# Fitting a nanobody to a mixed surface on a PD(D/E)XK endonuclease domain

How do you grip a surface that is oily, charged and polar all at once? Our target, a PD(D/E)XK endonuclease domain-containing protein from a Flammeovirgaceae bacterium, offers a site where isoleucines, prolines and tyrosines lie among acidic side chains and exposed backbone. Covering the hydrocarbon releases water, which is favorable, but any polar group buried along with it needs a new partner.

Here is the target: MTTIRKGRIGELEVTQDLLKKGWNVYSPVVDDHGIDLVAEKGNITHHIQVKTKRPSKGKTSIEVVIRIPSKADYLAVPLAMHKCVCYIPVDVSVESFKNKKSIALAFKKSKNGQVVDRNWYEDYLELPE

And here is our starting binder, a nanobody: QVQLVESGGGLVQAGGSLKVSCAASGRTFKTATYAWFRQAPGKEREFVSGIGPFGSTDYADSVKGRFTISRDNTKNTVSLQMDSLKPEDTAVYYCAATYRGSSSLKNEDAMQYWGQGTQVTVSS

Predicted structure:
Amino acid sequence: MTTIRKGRIGELEVTQDLLKKGWNVYSPVVDDHGIDLVAEKGNITHHIQVKTKRPSKGKTSIEVVIRIPSKADYLAVPLAMHKCVCYIPVDVSVESFKNKKSIALAFKKSKNGQVVDRNWYEDYLELPE
Amino acid sequence: QVQLVESGGGLVQAGGSLKVSCAASGRTFKTATYAWFRQAPGKEREFVSGIGPFGSTDYADSVKGRFTISRDNTKNTVSLQMDSLKPEDTAVYYCAATYRGSSSLKNEDAMQYWGQGTQVTVSS
């Protein structure tokens, strides 16, 4: 399966999730890099870039990379193994990071069971209204 | 549904330091962007500093190098450490928050929730 087809499948997965949650979804007429979808509900509009991930078996987290600068308001990360989509806010400044910020999106607690302030995927399941 | 309560304002002499804090409640703290704005008498409210959910920060040019924004996701607080204070820093300082992504940290119109403000007065 080509990279283009994988990307389009990811966009369709995100579109399905947003439609189920009551969002209107629009695609750009021009393939202008950085925005794959536009979600709208009432007076709220979010520009969305889709990031398709295929984590290795047994991984407890994935890396999500935010490019700087970005035109998107959110990165949408479909997670097929969890049957969900995560919506990661794009909220970065060039003063803090030069050209990218990596975050770890966690699926499971570490074996130690210690309470750690992590980016749990469950905290990002909703696109904010 | 989100409440923001500022604290820590007061009177300080020029060259001094002060820390203002903002306690947030009502929604998940760690997924929001927080910002400080200030308004001096007779002036429009202006951006001071902002902090995103993943560690991005931004500062107004007039406070760079003197002010430091931070957040504590375990205490649900945002803080602004203000050093080398000048009389020109005298203002009401407002905490603001948004859950909508990728606005400029400086964009007042993107902020969904506002606190009531805390007075900071810097004397000569």
């Amino acid at each position: 399966m080509t990279t283009i087809r994988k990307g389009r499948i990811g966009e369709l997965e995100v579109t399905q999730d947003l439609l189920k949650k009551g969002w209107n979804v629009y695609s750009p007429v021009v393939d202008d890099h950085g925005i794959d979808l536009v979600a709208e509900k009432g007076n709220i509009t979010h520009h969305i870039q889709v990031k398709t991930k295929r984590p290795s078996k047994g991984k407890t987290s994935i890396e999500v990379v935010i490019r700087i600068p970005s035109k998107a308001d959110y990165l949408a990360v479909p997670l097929a193994m969890h049957k969900c989509v995560c919506y990661i806010p794009v909220d970065v400044s060039v003063e803090s990071f030069k050209n990218k910020k990596s975050i770890a999106l966690a699926f499971k607690k570490s074996k130690n069971g210690q309470v750690v302030d992590r980016n749990w995927y469950e905290d990002y399941l909703e696109l904010p209204e | 549904q989100v409440q923001l309560v500022e604290s820590g304002g007061g009177l300080v002499q020029a060259g001094g330091s002060l820390k203002v804090s903002c306690a947030a409640s009502g929604r998940t703290f760690k997924t929001a962007t927080y910002a400080w704005f200030r308004q001096a008498p007779g002036k429009e409210r202006e951006f001071v500093s902002g902090i995103g959910p993943f560690g991005s920060t931004d500062y107004a040019d007039s406070v760079k190098g003197r002010f430091t924004i931070s957040r504590d996701n375990t205490k649900n607080t945002v803080s602004l450490q203000m050093d080398s204070l000048k009389p020109e820093d005298t203002a009401v300082y407002y905490c603001a928050a948004t859950y909508r992504g990728s606005s400029s940290l400086k964009n007042e119109d993107a902020m969904q929730y506002w606190g009531q403000g805390t007075q900071v007065t810097v004397s000569s």

Residues are numbered sequentially along each chain, with no antibody numbering scheme. Every structure and binding effect here comes from computation rather than measurement.

At the outset, all three of the binder's recognition loops take part. In CDR1, Lys30 forms salt bridges with target Asp117 and Asp123. In CDR2, Phe54 lies against target Ile88, Pro89, Ile103 and Tyr124. In CDR3, Tyr99 rests on target Pro128. Each step makes one or more swaps in the best design so far, which we call the reference.

## 1. Thr31 to Gln, Arg100 to His

With Thr31 to Gln in CDR1 and Arg100 to His in CDR3, predicted binding to the target improves. Thr31 simply leans on target Tyr124. The longer glutamine keeps that contact, reaches target Pro89 and Pro128, and hydrogen-bonds to the backbone of target Tyr87 and Glu126. His100 gives up the arginine's contacts with target Ile44 and His46, and binder Thr57 loses a hydrogen bond.

The glutamine looks like the source of the gain, but the swaps arrive together, so we cannot be sure. Both go into the new reference.

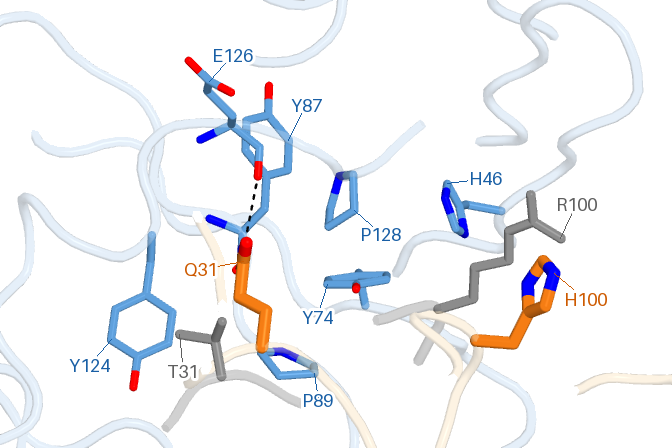
Thr31 to Gln and Arg100 to His, with old side chains in gray, new ones in orange, and target residues including His46, Tyr87, Tyr124 and Glu126 in blue. These views use one predicted model apiece and draw its polar contacts as dashes; the text follows the consensus of the predictions, so the two can differ.

## 2. His100 to Tyr, Gly101 to Thr, Ser102 to Arg

Swapping His100 to Tyr, Gly101 to Thr and Ser102 to Arg in CDR3 seems not to matter for modelled binding. Tyr100 meets target Ile44 and His46, Thr101 hydrogen-bonds to the backbone of target Asp73 and Val90, and Arg102 forms a salt bridge with that aspartate. However, Ser102's hydrogen bonds to the backbone of target Val90 and Val92 disappear. Gains and losses may cancel, and the reference stays.

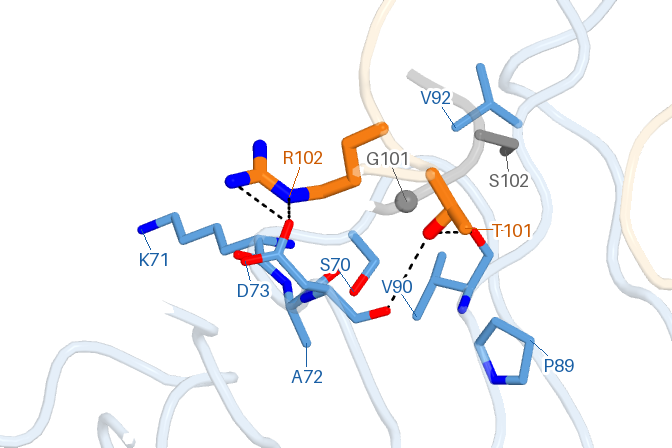
Ser102 to Arg and Gly101 to Thr, with target Asp73, Val90 and Val92.

## 3. Tyr99 to Phe

Once we swap Tyr99 to Phe in CDR3, the binder is expected to hold the target about as before. Either ring rests on target Pro128, and the hydrogen bond to target Tyr74 comes from the binder's backbone, so it survives. The hydroxyl appears dispensable, but removing it earns nothing, and we keep tyrosine.

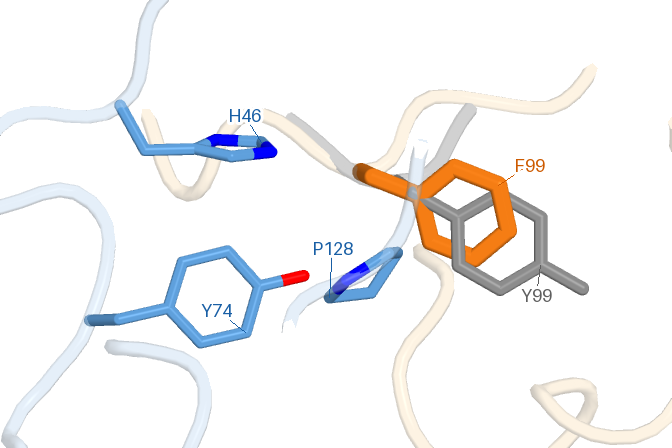
Tyr99 to Phe, with target His46, Tyr74 and Pro128.

## 4. Arg27 to His, Gly55 to Tyr

Computed binding with Arg27 to His in CDR1 and Gly55 to Tyr in CDR2 holds. The histidine loses Arg27's salt bridge with target Glu126, while Tyr55 merely retains the backbone hydrogen bond to target Asp91. That salt bridge may be worth little, as is common where water competes for the charges. Neither swap is kept.

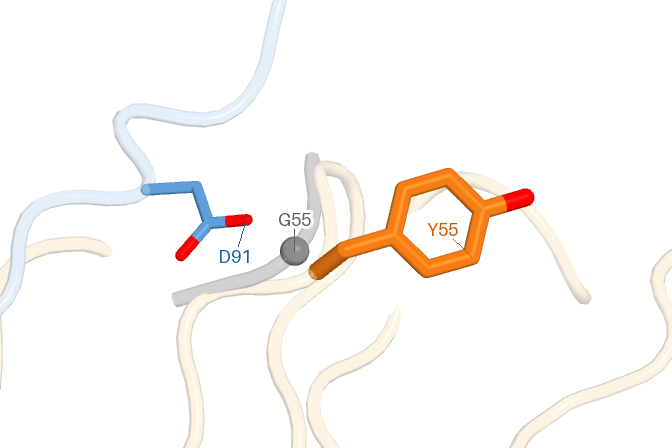
Gly55 to Tyr, with target Asp91.

## 5. Phe54 to Gly, Ser56 to His

For the CDR2 variant with Phe54 to Gly and Ser56 to His, predicted binding deteriorates sharply. In the reference, Phe54 covers the hydrophobic patch around target Ile88 and Ile103, and Ser56 hydrogen-bonds to target Asp91 and Lys101. The variant cannot be placed reliably on the target, so we have no new contacts to read. Losing the ring is a plausible cause, though the histidine may contribute. We discard both.

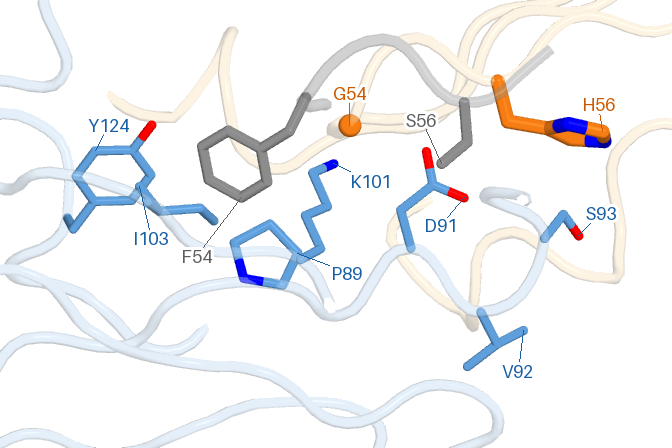
Phe54 to Gly and Ser56 to His, with target Pro89, Asp91, Lys101, Ile103 and Tyr124.

## 6. His100 to Trp, Ser102 to Trp

Swapping His100 to Trp and Ser102 to Trp seems to hurt binding in the prediction. Trp100, for all its size, only grazes the target. Trp102 lies against target Val92 and Ser93 but forfeits the serine's hydrogen bonds, and binder Ser56 loses its bond to target Lys101. Bulk is apparently a poor substitute for polar pairing here, and the reference stands.

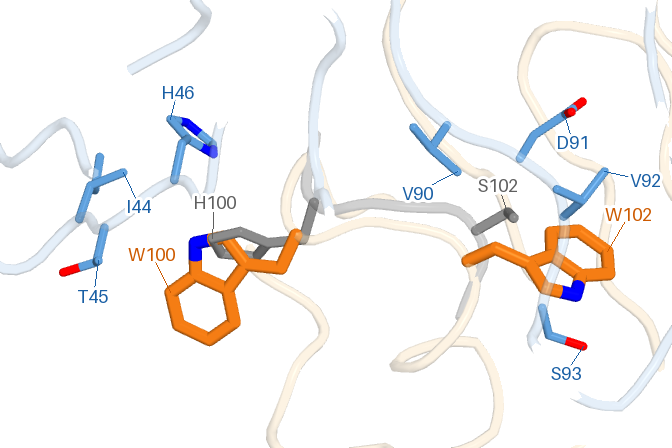
Ser102 to Trp and His100 to Trp, with target Ile44, His46, Val92 and Ser93.

## 7. Arg27 to Asn, Pro53 to Leu, Tyr99 to Phe

Once it carries Arg27 to Asn, Pro53 to Leu and Tyr99 to Phe, the binder is predicted to bind far more loosely, and no trustworthy complex emerges. We have seen both Phe99 and the loss of Arg27 tolerated. Suspicion therefore falls on CDR2, where Pro53 nestles against target Pro89 and Asp91 and may shape the turn that presents binder Phe54. That remains an inference, and none of the swaps goes forward.

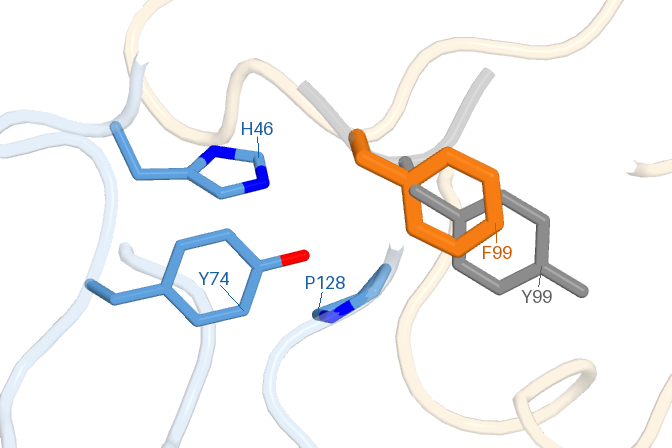
Tyr99 to Phe, one of this step's swaps, with target His46, Tyr74 and Pro128.

## 8. Arg27 to Ile, Gly52 to Arg, Tyr99 to Arg

Modelled binding with Arg27 to Ile, Gly52 to Arg and Tyr99 to Arg worsens greatly. These swaps remove the charge that pairs with target Glu126 and the ring that covers target Pro128. They also put a long side chain in CDR2 where glycine just brushes target Asp91. Crowding is possible, but the variant's placement is too uncertain to tell. We keep the reference.

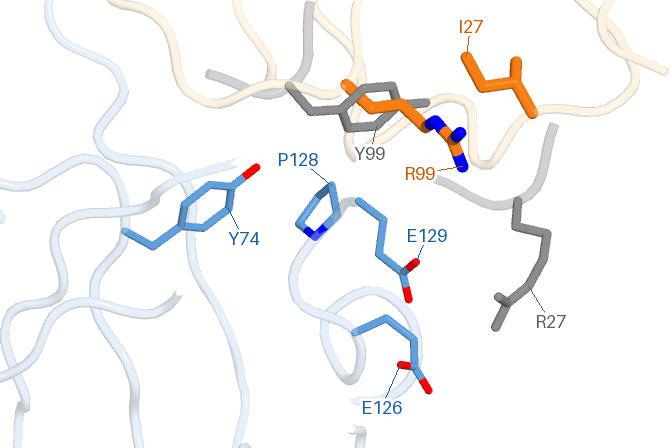
Tyr99 to Arg and Arg27 to Ile, with target Tyr74, Glu126, Pro128 and Glu129.

## 9. Gly101 to Thr

For Gly101 to Thr alone, computed binding persists essentially unchanged. Where glycine hardly meets the target, threonine hydrogen-bonds to the backbone of target Val90. Other contacts appear too, including binder Phe54 against target Ile66. Extra contacts need not add up to a better design, perhaps because a new hydrogen bond replaces one with water. The swap is not kept.

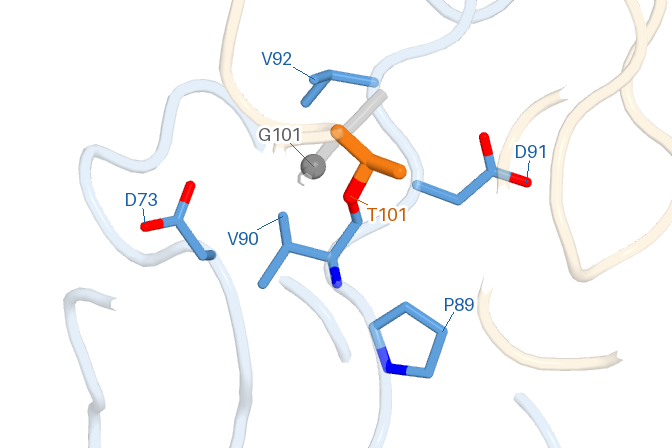
Gly101 to Thr, with target Asp73, Val90 and Val92.

## 10. Gly55 to Asn

Swapping Gly55 to Asn seems to make no difference to predicted binding. Like glycine and tyrosine, asparagine hydrogen-bonds to target Asp91 through its backbone. This position appears indifferent to its side chain, and the reference is unchanged.

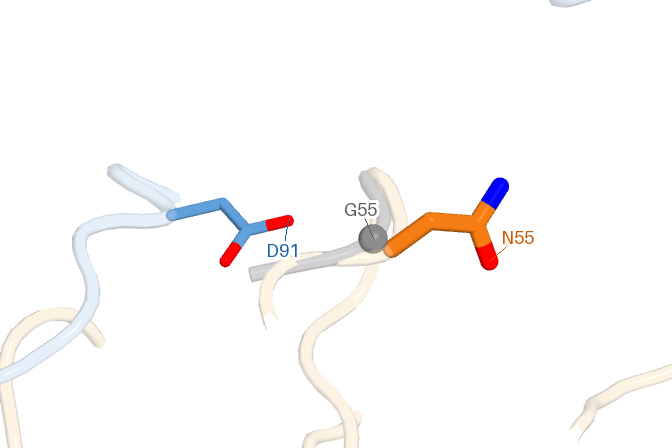
Gly55 to Asn, with target Asp91.

## 11. Phe54 to Met, Ser56 to Thr

Once we swap Phe54 to Met and Ser56 to Thr, the binder is expected to bind more loosely. Threonine preserves the serine's hydrogen bonds. Methionine still reaches target Ile103 and picks up target Lys101, but it loses the target's Ile88, Pro89, Asn119 and Tyr124. The likeliest reading, although neither swap is isolated, is that a flexible chain covers this patch less well than a broad ring. We set both aside.

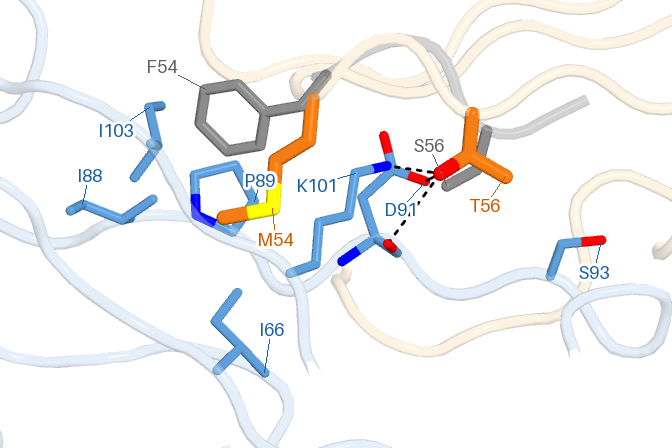
Phe54 to Met and Ser56 to Thr, with target Ile88, Pro89, Asp91, Lys101 and Ile103.

## 12. Ser56 to Gly

Predicted binding with Ser56 to Gly improves. Yet the serine's hydrogen bonds to target Asp91 and Lys101 vanish, and glycine only skims the surface. Nearby, binder Phe54 gains target Ile66, but that also happens in step 9 without benefit, so the contacts do not fully explain the result. Perhaps glycine lets the loop relax, or spares polar groups the cost of burial. This swap earns its own credit and joins the reference.

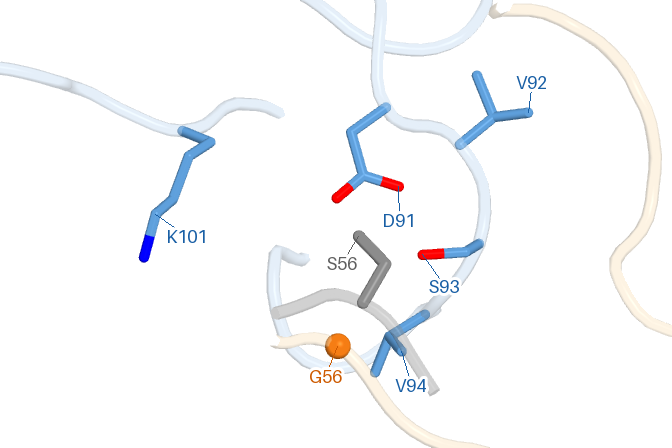
Ser56 to Gly, with target Asp91, Ser93, Val94 and Lys101.

## 13. His100 to Tyr, Gly101 to Thr, Ala110 to Asn

Swapping His100 to Tyr, Gly101 to Thr and Ala110 to Asn in CDR3 seems to help modelled binding. His100 and Gly101 make only glancing contact. In their place, Tyr100 lies against target His46 and Asp73 and hydrogen-bonds to the backbone of target Thr45, while Thr101 bonds to the backbone of target Val90 and Val92. Binder Ser102 recovers a backbone pairing with target Val90. Position 110 has no lasting contact either way.

Unlike step 2, this variant retains Ser102, which may let the loop pair more fully with the target. It also carries Gly56 and Asn110, so the cause is not isolated. All three swaps enter the reference.

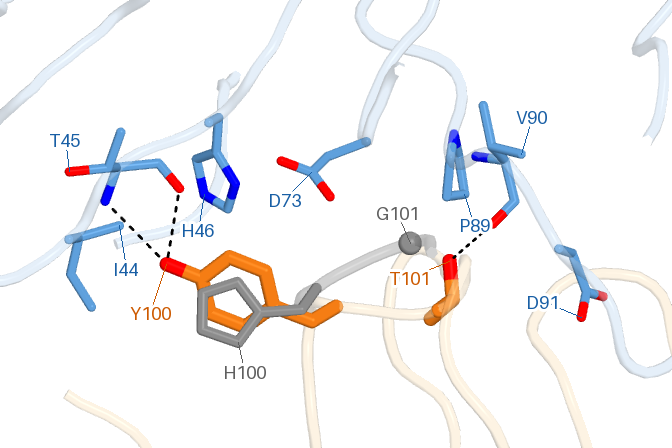
Gly101 to Thr and His100 to Tyr, with target Thr45, His46, Asp73 and Val90.

## 14. Arg27 to Ser, Gly52 to Ser, Phe54 to Gly

Once it carries Arg27 to Ser, Gly52 to Ser and Phe54 to Gly, the binder is predicted to hold the target much more loosely. Ser52 gains a hydrogen bond to target Asp91, but the salt bridge to target Glu126 goes, along with all of the ring's packing and some CDR3 contacts. As in step 5, the uncovered hydrophobic patch is the leading suspect. The reference stays.

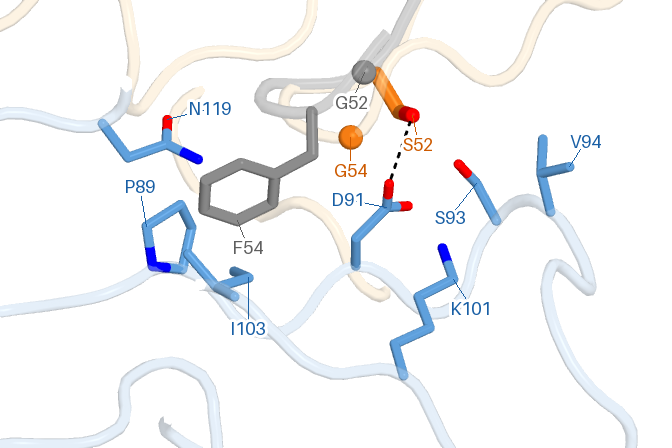
Phe54 to Gly and Gly52 to Ser, with target Pro89, Asp91, Ile103 and Asn119.

## 15. Gly56 to Arg, Tyr99 to His

Computed binding with Gly56 to Arg and Tyr99 to His worsens severely. The contacts do not explain it: Arg56 gains a salt bridge with target Asp91, and His99 keeps the contacts with target Tyr74 and Pro128. Arginine may strain a loop that prefers glycine, or the more polar histidine may suit the proline poorly. We keep neither.

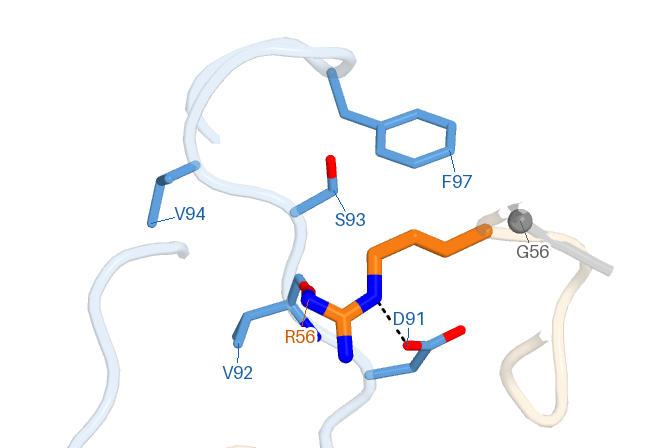
Gly56 to Arg, with target Asp91, Ser93, Val94 and Phe97.

## 16. Thr98 to Leu

For Thr98 to Leu, at the base of CDR3, predicted binding deteriorates greatly. Neither residue makes sustained contact with the target, so the effect is presumably indirect. Although a few contacts appear elsewhere, binder Tyr100 leaves target Asp73, and binder Ser102 loses its backbone pairing with target Val90. Threonine may help hold the loop in shape, and we retain it.

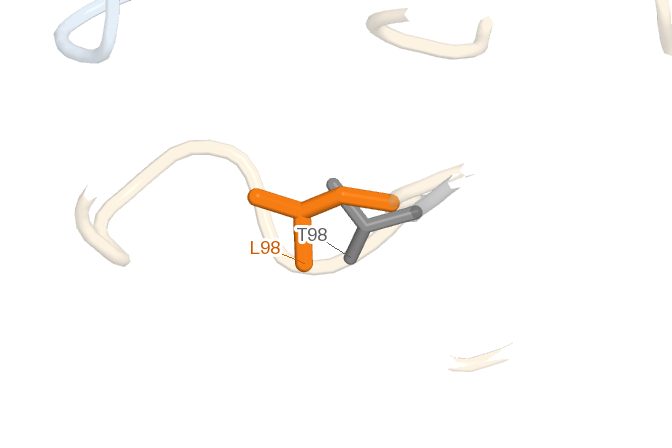
Thr98 to Leu, with no target residue near enough to be drawn.

## What this target wants

The best design is the reference from step 13: QVQLVESGGGLVQAGGSLKVSCAASGRTFKQATYAWFRQAPGKEREFVSGIGPFGGTDYADSVKGRFTISRDNTKNTVSLQMDSLKPEDTAVYYCAATYYTSSSLKNEDNMQYWGQGTQVTVSS

It carries Gln31, Gly56, Tyr100, Thr101 and Asn110. Its interface is modelled with confidence, and it is predicted to bind far better than the start.

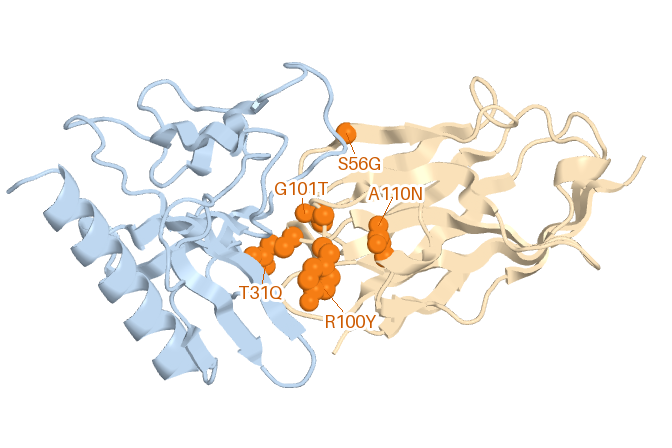
The whole final complex, with the target in pale blue, the binder in pale orange, and side chains that differ from the start as orange spheres.

The predictions favor a broad aromatic ring at binder position 54, covering target Ile66, Ile88, Pro89, Ile103 and Tyr124, with proline at binder position 53 and glycine at 56. They also favor polar groups that reach the target's backbone: glutamine at binder position 31, and small hydroxyl-bearing residues at 101 and 102. Tyrosine suits binder position 100 in that company, and either tyrosine or phenylalanine serves at 99. Binder Arg27 and Lys30 pair with target Glu126 and Asp123, though the arginine appears replaceable.

The same predictions argue against replacing binder Thr98 with leucine. Less directly, because the swaps come in combination, they warn against removing the ring at binder position 54 or adding bulk at 52, 53, 56 or 102. What they favor overall is a binder that covers the hydrophobic patch and pairs with the exposed backbone beside it, using loops shaped to do both.